Designing a nanobody against a clostridial single-stranded DNA-binding protein

The surface this nanobody covers is a stretch of beta strands and adjoining loops on a single-stranded DNA-binding protein from Clostridia. It mixes glycines, hydrophobic side chains and charges of both signs. None of these binders has been made or tested, and all structures and outcomes are computed.

Target sequence: MNNVSLVGRLAGDPGLRYTEGGTALAGFVLAVDRPYTDENGEKEVEFIKIVAFGKVGEACAKYLSKGRRVGVGGSLRTARWQGEDGRSRQRVEVVARMVEFLDGKHRYEQNANEENEGSESNG

Starting nanobody: QVQLVESGGGSVQAGGSLRLSCAASGQFSRIKAVGWFRQAPGKEREGVAALDTDYGITYYADSVKGRFTVSLDNAKNTVYLQMNSLKPEDTALYYCAATLDDPKFYLRPSEYKYWGQGTQVTVSA

Computed backbone of the complex, before any changes:
């Protein structure tokens, strides 16, 4: 069994790419608060990379931006590559099957920033 | 090895726009992140904007959010920084930087190994 459930806010704006087969591949980083505070009374935050394919991915890239609150359901996977020193590196990611948008305030898709992506980031 | 070449700097009046380019060559397919950094005289180098190359996730310094856009053209192995609504405070030497490892903090200069030589941006009042 490989299931993950997370609630958090986007730490950056989502990216969107397409595979050679034309499938959407979106990514974002979710900032998830840890349940306890540290010695200084500050919350610790986990940064979890989320990957979403297809229609789920396209919706995330279209409607989400830094600071948006979402719920993510999915499974863990490992991404691997060679680092600067030639050694293998790995990162655990969540492949999202579901992303639920949790902000109570509506963000309208038709405002000017969607037509001019550089004019209003996070907007 | 990764080589980075910036272009597109120059002088502009406040409120104007510039587009910086960073052409990457060498082991481009292994780059994990590219960032734009700037350094004004007498100041420490600071992160401006960055993206990861796996998924295109972007990060911006608060001082440029809403005005600057970082993007990647995979076909040309080129990263761009579109700078709009420029202010005199944006005057600096701008650097492109890359790393083959996942940064923990994408706007931190110490996370990046490969650096361009920089391109000057001057914004007059």
């Amino acid at each position: 069994m490989n299931n993950v459930s997370l609630v958090g806010r986007l730490a950056g704006d989502p990216g969107l790419r397409y595979t050679e087969g034309g499938t959407a591949l979106a990514g974002f980083v979710l900032a998830v608060d840890r349940p306890y505070t540290d010695e200084n009374g500050e919350k610790e935050v986990e940064f979890i990379k989320i990957v979403a394919f297809g229609k789920v991915g396209e919706a995330c890239a279209k409607y989400l931006s830094k600071g948006r609150r979402v719920g993510v359901g999915g499974s863990l996977r490992t991404a691997r590559w060679q680092g600067e020193d030639g050694r293998s590196r790995q990162r655990v990611e969540v492949v999202a099957r579901m992303v639920e948008f949790l902000d109570g305030k509506h963000r309208y898709e038709q405002n000017a920033n969607e037509e001019n992506e550089g004019s209003e980031s996070n907007g | 090895q990764v080589q980075l070449v910036e272009s597109g700097g120059g002088s502009v009046q406040a409120g104007g726009s510039l587009r910086l380019s960073c052409a990457a060559s060498g082991q481009f397919s292994r780059i994990k992140a590219v960032g734009w950094f700037r350094q004004a005289p007498g100041k420490e180098r600071e992160g401006v904007a960055a993206l990861d190359t796996d998924y295109g996730i972007t990060y911006y310094a608060d001082s440029v959010k809403g005005r600057f856009t970082v993007s990647l053209d995979n076909a040309k192995n080129t990263v761009y920084l579109q700078m709009n609504s420029l202010k005199p405070e944006d005057t600096a030497l701008y650097y492109c930087a890359a790393t083959l490892d996942d940064p923990k903090f994408y706007l931190r200069p110490s996370e990046y190994k490969y650096w361009g030589q920089g391109t000057q941006v001057t914004v007059s009042a």

Numbering runs sequentially along each chain, not by an antibody scheme. Substitutions are always in the binder, whose binding loops are CDR1, CDR2 and CDR3. Each round is built on and compared with the current lead, initially the starting nanobody.

Would Ile57His/Thr58Ile/Tyr59Trp/Thr99Ser hurt how this binder sticks to the target? Yes, it is predicted to hurt badly. In CDR2, Ile57 lies against target Gly27, Phe28 and Lys49, Thr58 pairs its backbone with target Asp13, and Tyr59 covers target Gly12. Thr99 in CDR3 only grazes target Glu84. The variant cannot be placed reliably. Changing three consecutive contact residues may spoil the fit, but none can be singled out.

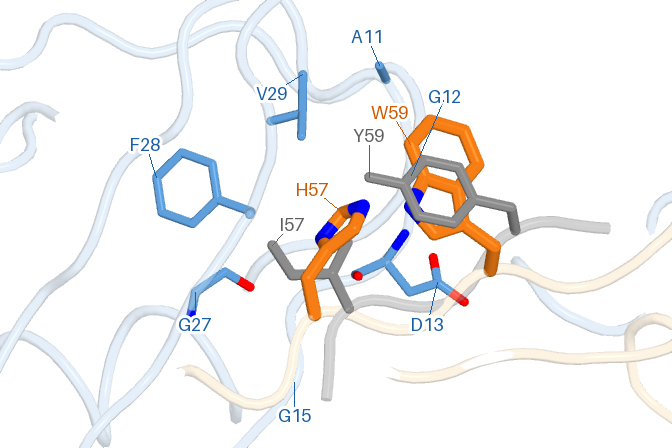
Ile57His and Tyr59Trp near target Gly12, Gly27 and Phe28, with old side chains gray, new ones orange and target residues blue. In every panel, a dashed line is a polar contact in that particular model; the text follows the consensus of the predictions, so the two can differ.

If Leu100Phe/Tyr114Arg were made, would you call the result a stronger or weaker binder? Stronger, by prediction, and it becomes the current lead. In CDR3, residue 100 still rests on target Glu84, but its backbone hydrogen bond moves from there to target Trp81. Arg114 touches Glu84 less than the tyrosine does, while binder Lys104 gains contact with target Phe47. The loop may sit better, through either substitution or both.

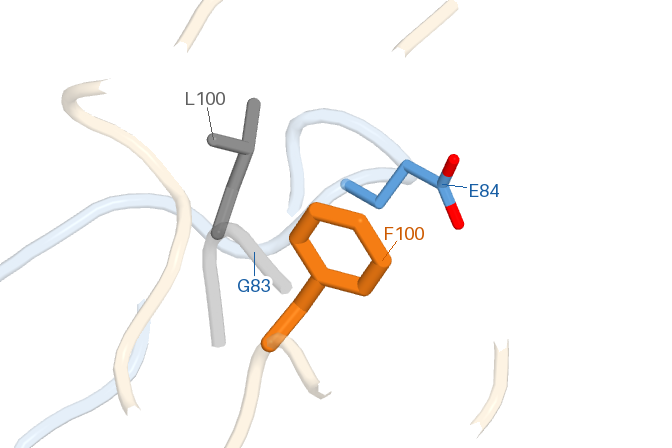
Leu100Phe beside target Gly83 and Glu84.

Would Tyr59Leu/Arg114His tighten or loosen the grip on the target? It is expected to loosen it greatly. Leu59 loses the tyrosine's contact with target Ala11 and Gly12, although His114 gains a hydrogen bond to target Glu84. A flat ring probably covers such small residues better than a shorter, branched side chain.

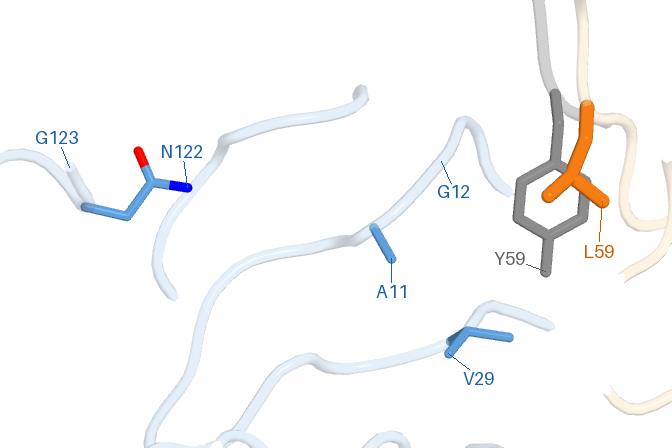
Tyr59Leu near target Ala11, Gly12 and Val29.

Would Tyr106Leu/Arg114Tyr hurt binding? Yes, the predicted loss is large. Tyr106 in CDR3 hydrogen-bonds to target Lys49, which a leucine side chain cannot do. Tyr114 gains a hydrogen bond to target Glu84, but binder Ile57 and Tyr59 both leave target Gly12, so the disturbance appears to reach CDR2.

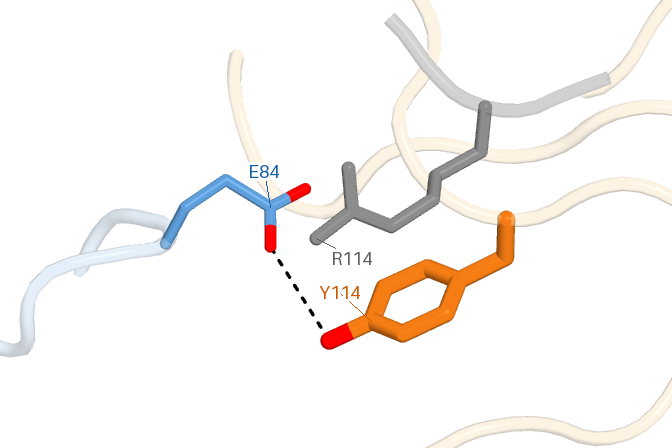
Arg114Tyr beside target Glu84.

Would Tyr59Glu make a stronger or weaker binder? Much weaker, as modelled. Glu59 gives up target Ala11 and Gly12, and neighbouring binder Thr58 loses its backbone bond to target Asp13. This lone substitution suggests that the tyrosine both covers the patch and steadies the adjacent backbone.

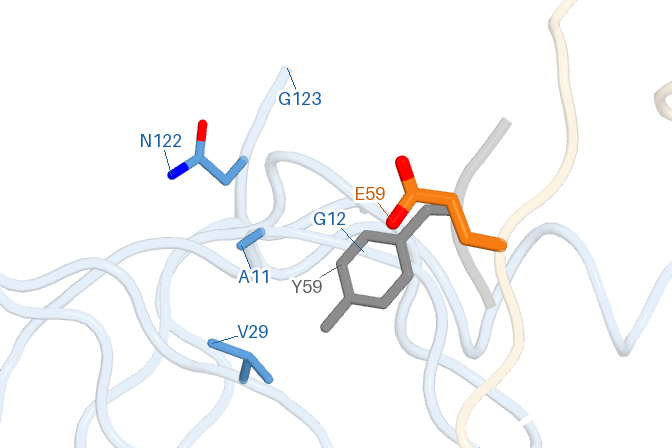
Tyr59Glu near target Ala11, Gly12 and Val29.

Would Tyr55Met/Phe105Tyr tighten or loosen the grip? Loosen it sharply, the prediction says. Tyr55 in CDR2 nestles among target Leu25, Gly27, Lys49, Val51 and Glu93, with hydrogen bonds to Arg77 and Glu93. Methionine keeps only Gly27 and Lys49. In CDR3, Tyr105 improves contact with target Phe47, apparently too little to compensate.

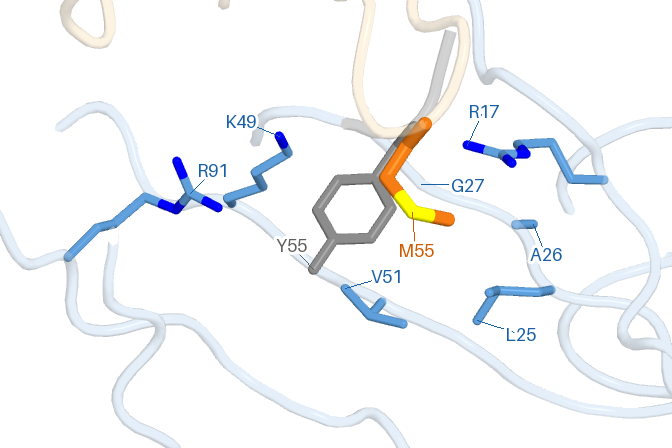
Tyr55Met among target Leu25, Gly27, Lys49 and Val51.

Would Thr53Val/Tyr55Asn harm the binder's hold? Yes, severely in the prediction. Thr53 in CDR2 only brushes target Arg17, so losing the well-connected Tyr55 is the likelier cause. No dependable arrangement emerges for the variant, but asparagine is probably too small and polar to cover target Leu25 and Val51.

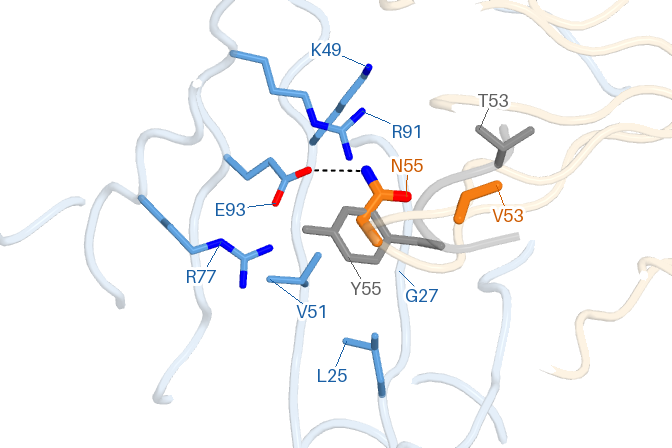
Tyr55Asn and Thr53Val with target Leu25, Val51, Arg77 and Glu93.

With Asp102Lys, would the binder be stronger or weaker? Far weaker, by computation. Asp102 in CDR3 forms salt bridges with target Lys49 and Arg91, whereas the lysine variant finds no convincing placement. A positive charge facing two others is plausibly repelled.

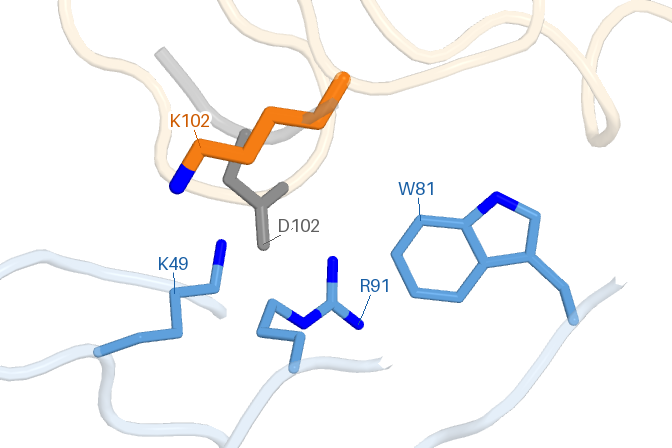
Asp102Lys near target Lys49, Trp81 and Arg91.

Would Arg30Lys/Lys32Ser/Phe100Tyr/Arg114Glu tighten or loosen the grip? It is predicted to loosen it. In CDR1, position 30 loses a hydrogen bond to the backbone of target Glu84, and position 32 loses contact with target Trp81. Tyr100 stays against Glu84 without the backbone bond to Trp81, and Glu114 makes no lasting contact. Several small losses may add up.

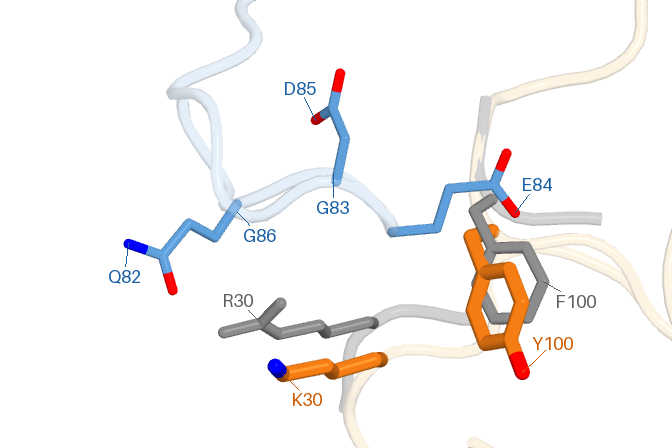
Phe100Tyr and Arg30Lys beside target Gln82, Gly83 and Glu84.

Would Thr58Val/Phe105Tyr hurt binding? Yes, it is expected to. Val58 keeps the backbone pairing with target Asp13 and also leans against it, while binder Lys65 gains a salt bridge there. Position 105 loses its faint touch on target Phe47, and binder Ile57 leaves target Gly12. These mixed changes do not clearly explain the decline.

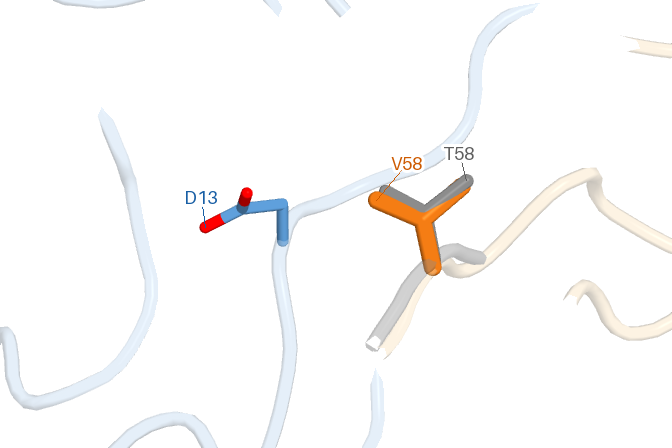
Thr58Val beside target Asp13.

If Lys32Ala/Ile57Lys/Tyr59Val/Phe105Tyr were made, would binding be stronger or weaker? Much weaker, as predicted. In the current lead, Lys32 meets target Trp81, while Ile57 and Tyr59 together cover target Ala11, Gly12, Gly27 and Phe28. The variant's position is uncertain. Adding a charge and removing a ring probably suits this uncharged patch poorly, though the four effects cannot be separated.

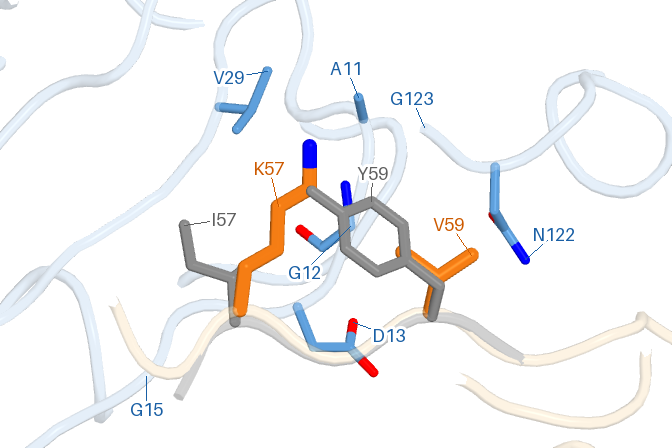
Ile57Lys and Tyr59Val, laid onto the earlier design's pose, near target Ala11, Gly12 and Asp13.

Would Leu107Ser/Arg114Tyr tighten or loosen the hold? Loosen it, in the prediction. Neither residue at CDR3 position 107 engages the target consistently, and both at 114 merely skim target Glu84. The direct contacts explain little, but binder Ile57 and Lys104 leave target Gly12 and Phe47, respectively, hinting at an indirect effect on loop shape.

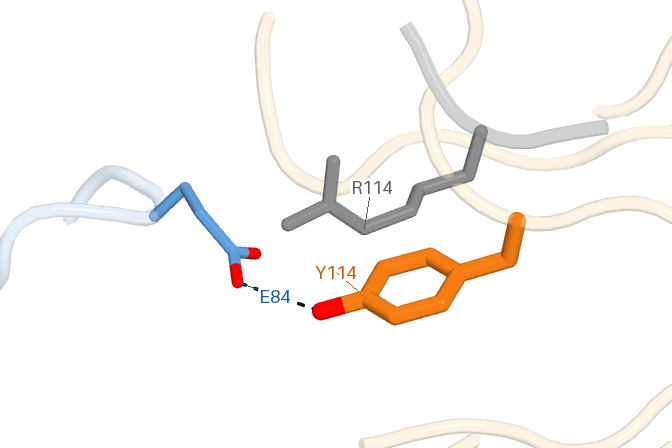
Arg114Tyr near target Glu84.

Would Asp54Leu/Asp102Tyr hurt how the binder sticks? Yes, a large loss is predicted. Both aspartates form salt bridges with target Arg91, and the variant docks differently. Leu54 in CDR2 makes backbone bonds with target Gly15 and Gly27, while Tyr102 hydrogen-bonds to target Arg17 and Arg91. New contacts in another orientation need not repay those given up.

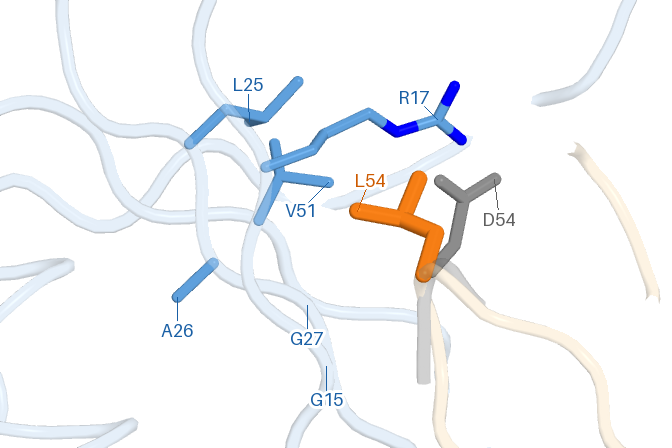
Asp54Leu, with the old binder laid onto the new pose, near target Gly15, Arg17, Leu25 and Gly27.

Would Gly56Glu give a stronger or weaker binder? Stronger, by prediction, and it becomes the current lead. Gly56 in CDR2 hardly reaches target Pro14 and Gly15, whereas glutamate lies along target Arg17 and forms a salt bridge with it. The gain belongs to this substitution, probably because it adds both contact surface and a complementary charge.

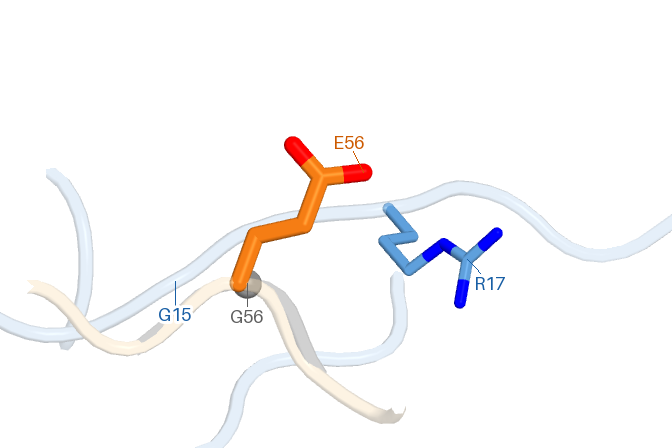
Gly56Glu beside target Gly15 and Arg17.

Would Asp102Trp/Arg108Glu tighten or loosen the grip? It is predicted to tighten it, and both substitutions carry forward. Trp102 trades two salt bridges for broad contact with target Lys49, Ala79, Arg91, Val92 and Glu93. The binder shifts, and its Asp54 also loses a bridge to Arg91. A large ring can lie along the hydrocarbon parts of charged side chains, which may explain the gain. CDR3 position 108 has no persistent contact before or after, though an indirect contribution remains possible.

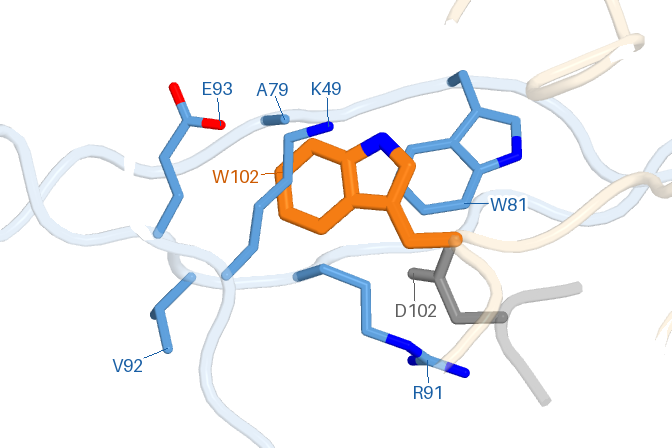
Asp102Trp among target Lys49, Ala79, Trp81, Arg91 and Glu93.

Would Glu56Gly/Phe100Leu/Trp102Asp/Arg114Tyr hurt binding? Yes, it is expected to hurt greatly. Gly56 gives up most contact with target Arg17, and Leu100 loses the backbone bond to target Trp81. Asp102 regains a salt bridge to target Arg91 but lacks the tryptophan's spread, and Tyr114 swaps a salt bridge with target Glu84 for a hydrogen bond. The variant is the starting nanobody plus Arg108Glu, so that substitution alone cannot account for the progress.

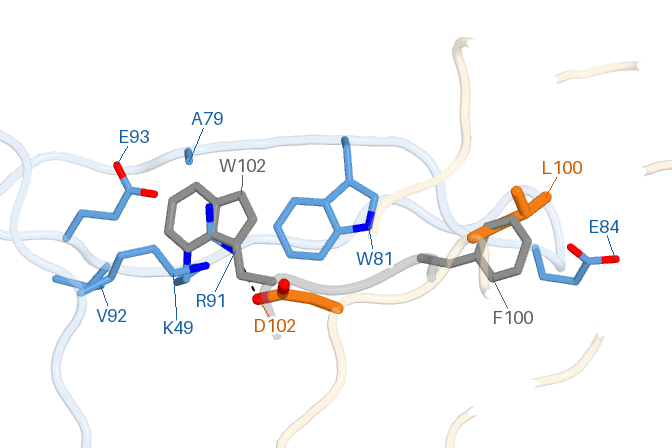
Trp102Asp and Phe100Leu with target Lys49, Trp81, Glu84 and Arg91.

If Arg30Ser/Tyr55Trp/Thr58Leu/Phe105Leu were made, would you call the binder stronger or weaker? Stronger, as computed, and it becomes the current lead. Trp55 keeps target Leu25, Val51 and the hydrogen bond to Glu93. It leaves target Lys49, reaches Phe53 and rests against Arg77 instead of hydrogen-bonding to it. Leu58 preserves the backbone pairing, by now with target Leu16. Ser30 retains only target Gly83, and Leu105 keeps target Ala11 but loses Phe47. The larger ring is a plausible source of the gain, but it is not tried alone.

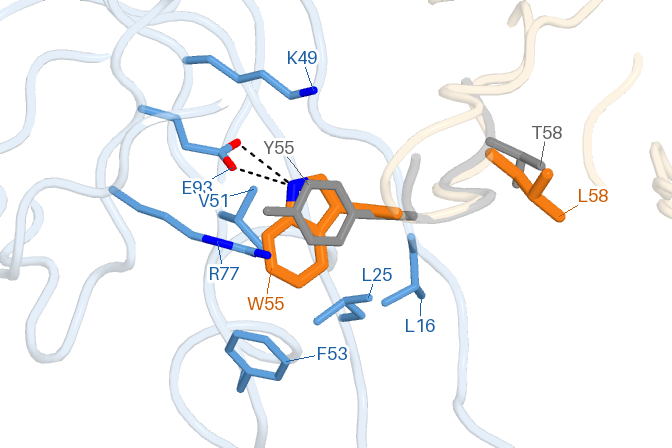
Tyr55Trp and Thr58Leu with target Leu16, Leu25, Val51, Phe53 and Glu93.

Would Ser29Ile/Phe100Leu tighten or loosen the grip? Loosen it, the prediction says. Ile29 in CDR1 loses the serine's light touch on target Trp81. Leu100 stays on target Glu84 but lacks the backbone bond to Trp81, as it does in the starting nanobody. That pattern favors phenylalanine, although Ile29 may share responsibility.

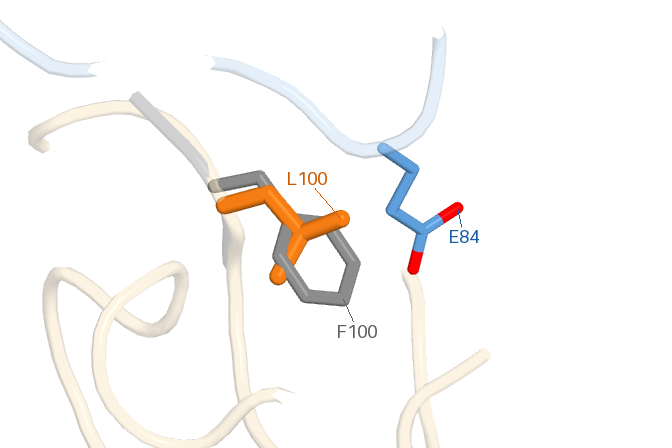
Phe100Leu beside target Glu84.

The best design overall carries Arg30Ser/Tyr55Trp/Gly56Glu/Thr58Leu/Leu100Phe/Asp102Trp/Phe105Leu/Arg108Glu/Tyr114Arg. It is predicted to bind far better than the start, with a confidently modelled interface.

Final nanobody: QVQLVESGGGSVQAGGSLRLSCAASGQFSSIKAVGWFRQAPGKEREGVAALDTDWEILYYADSVKGRFTVSLDNAKNTVYLQMNSLKPEDTALYYCAATFDWPKLYLEPSEYKRWGQGTQVTVSA

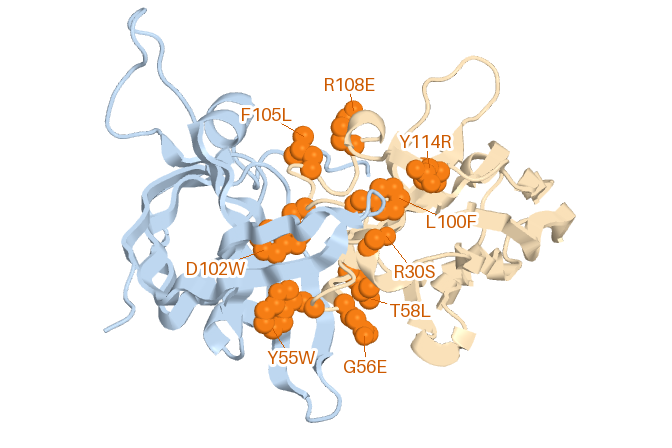
The whole final complex, with the target pale blue, the binder pale orange and side chains that differ from the start as orange spheres.

For this target, the predictions favor aromatic side chains in CDR2 and CDR3. Binder position 55 suits a large ring, with tryptophan reaching target Leu25, Val51 and Phe53. Position 59 favors tyrosine over the glycine-rich patch, supported by a hydrophobic Ile57. Position 102 suits tryptophan against target Lys49 and Arg91, and position 100 favors phenylalanine beside target Trp81 and Glu84. Around these, the predictions favor glutamate at 56 next to target Arg17, although its salt bridge does not persist in the best design. That design also keeps binder Asp52 and Asp54 facing target Lys49, binder Arg114 facing target Glu84, and a backbone pairing at binder position 58.

The predictions argue against lysine at binder position 102 and against smaller, nonaromatic residues at 55 or 59. Replacing binder Ile57, Tyr106 or Leu107 also looks risky, though that evidence comes only from combined substitutions.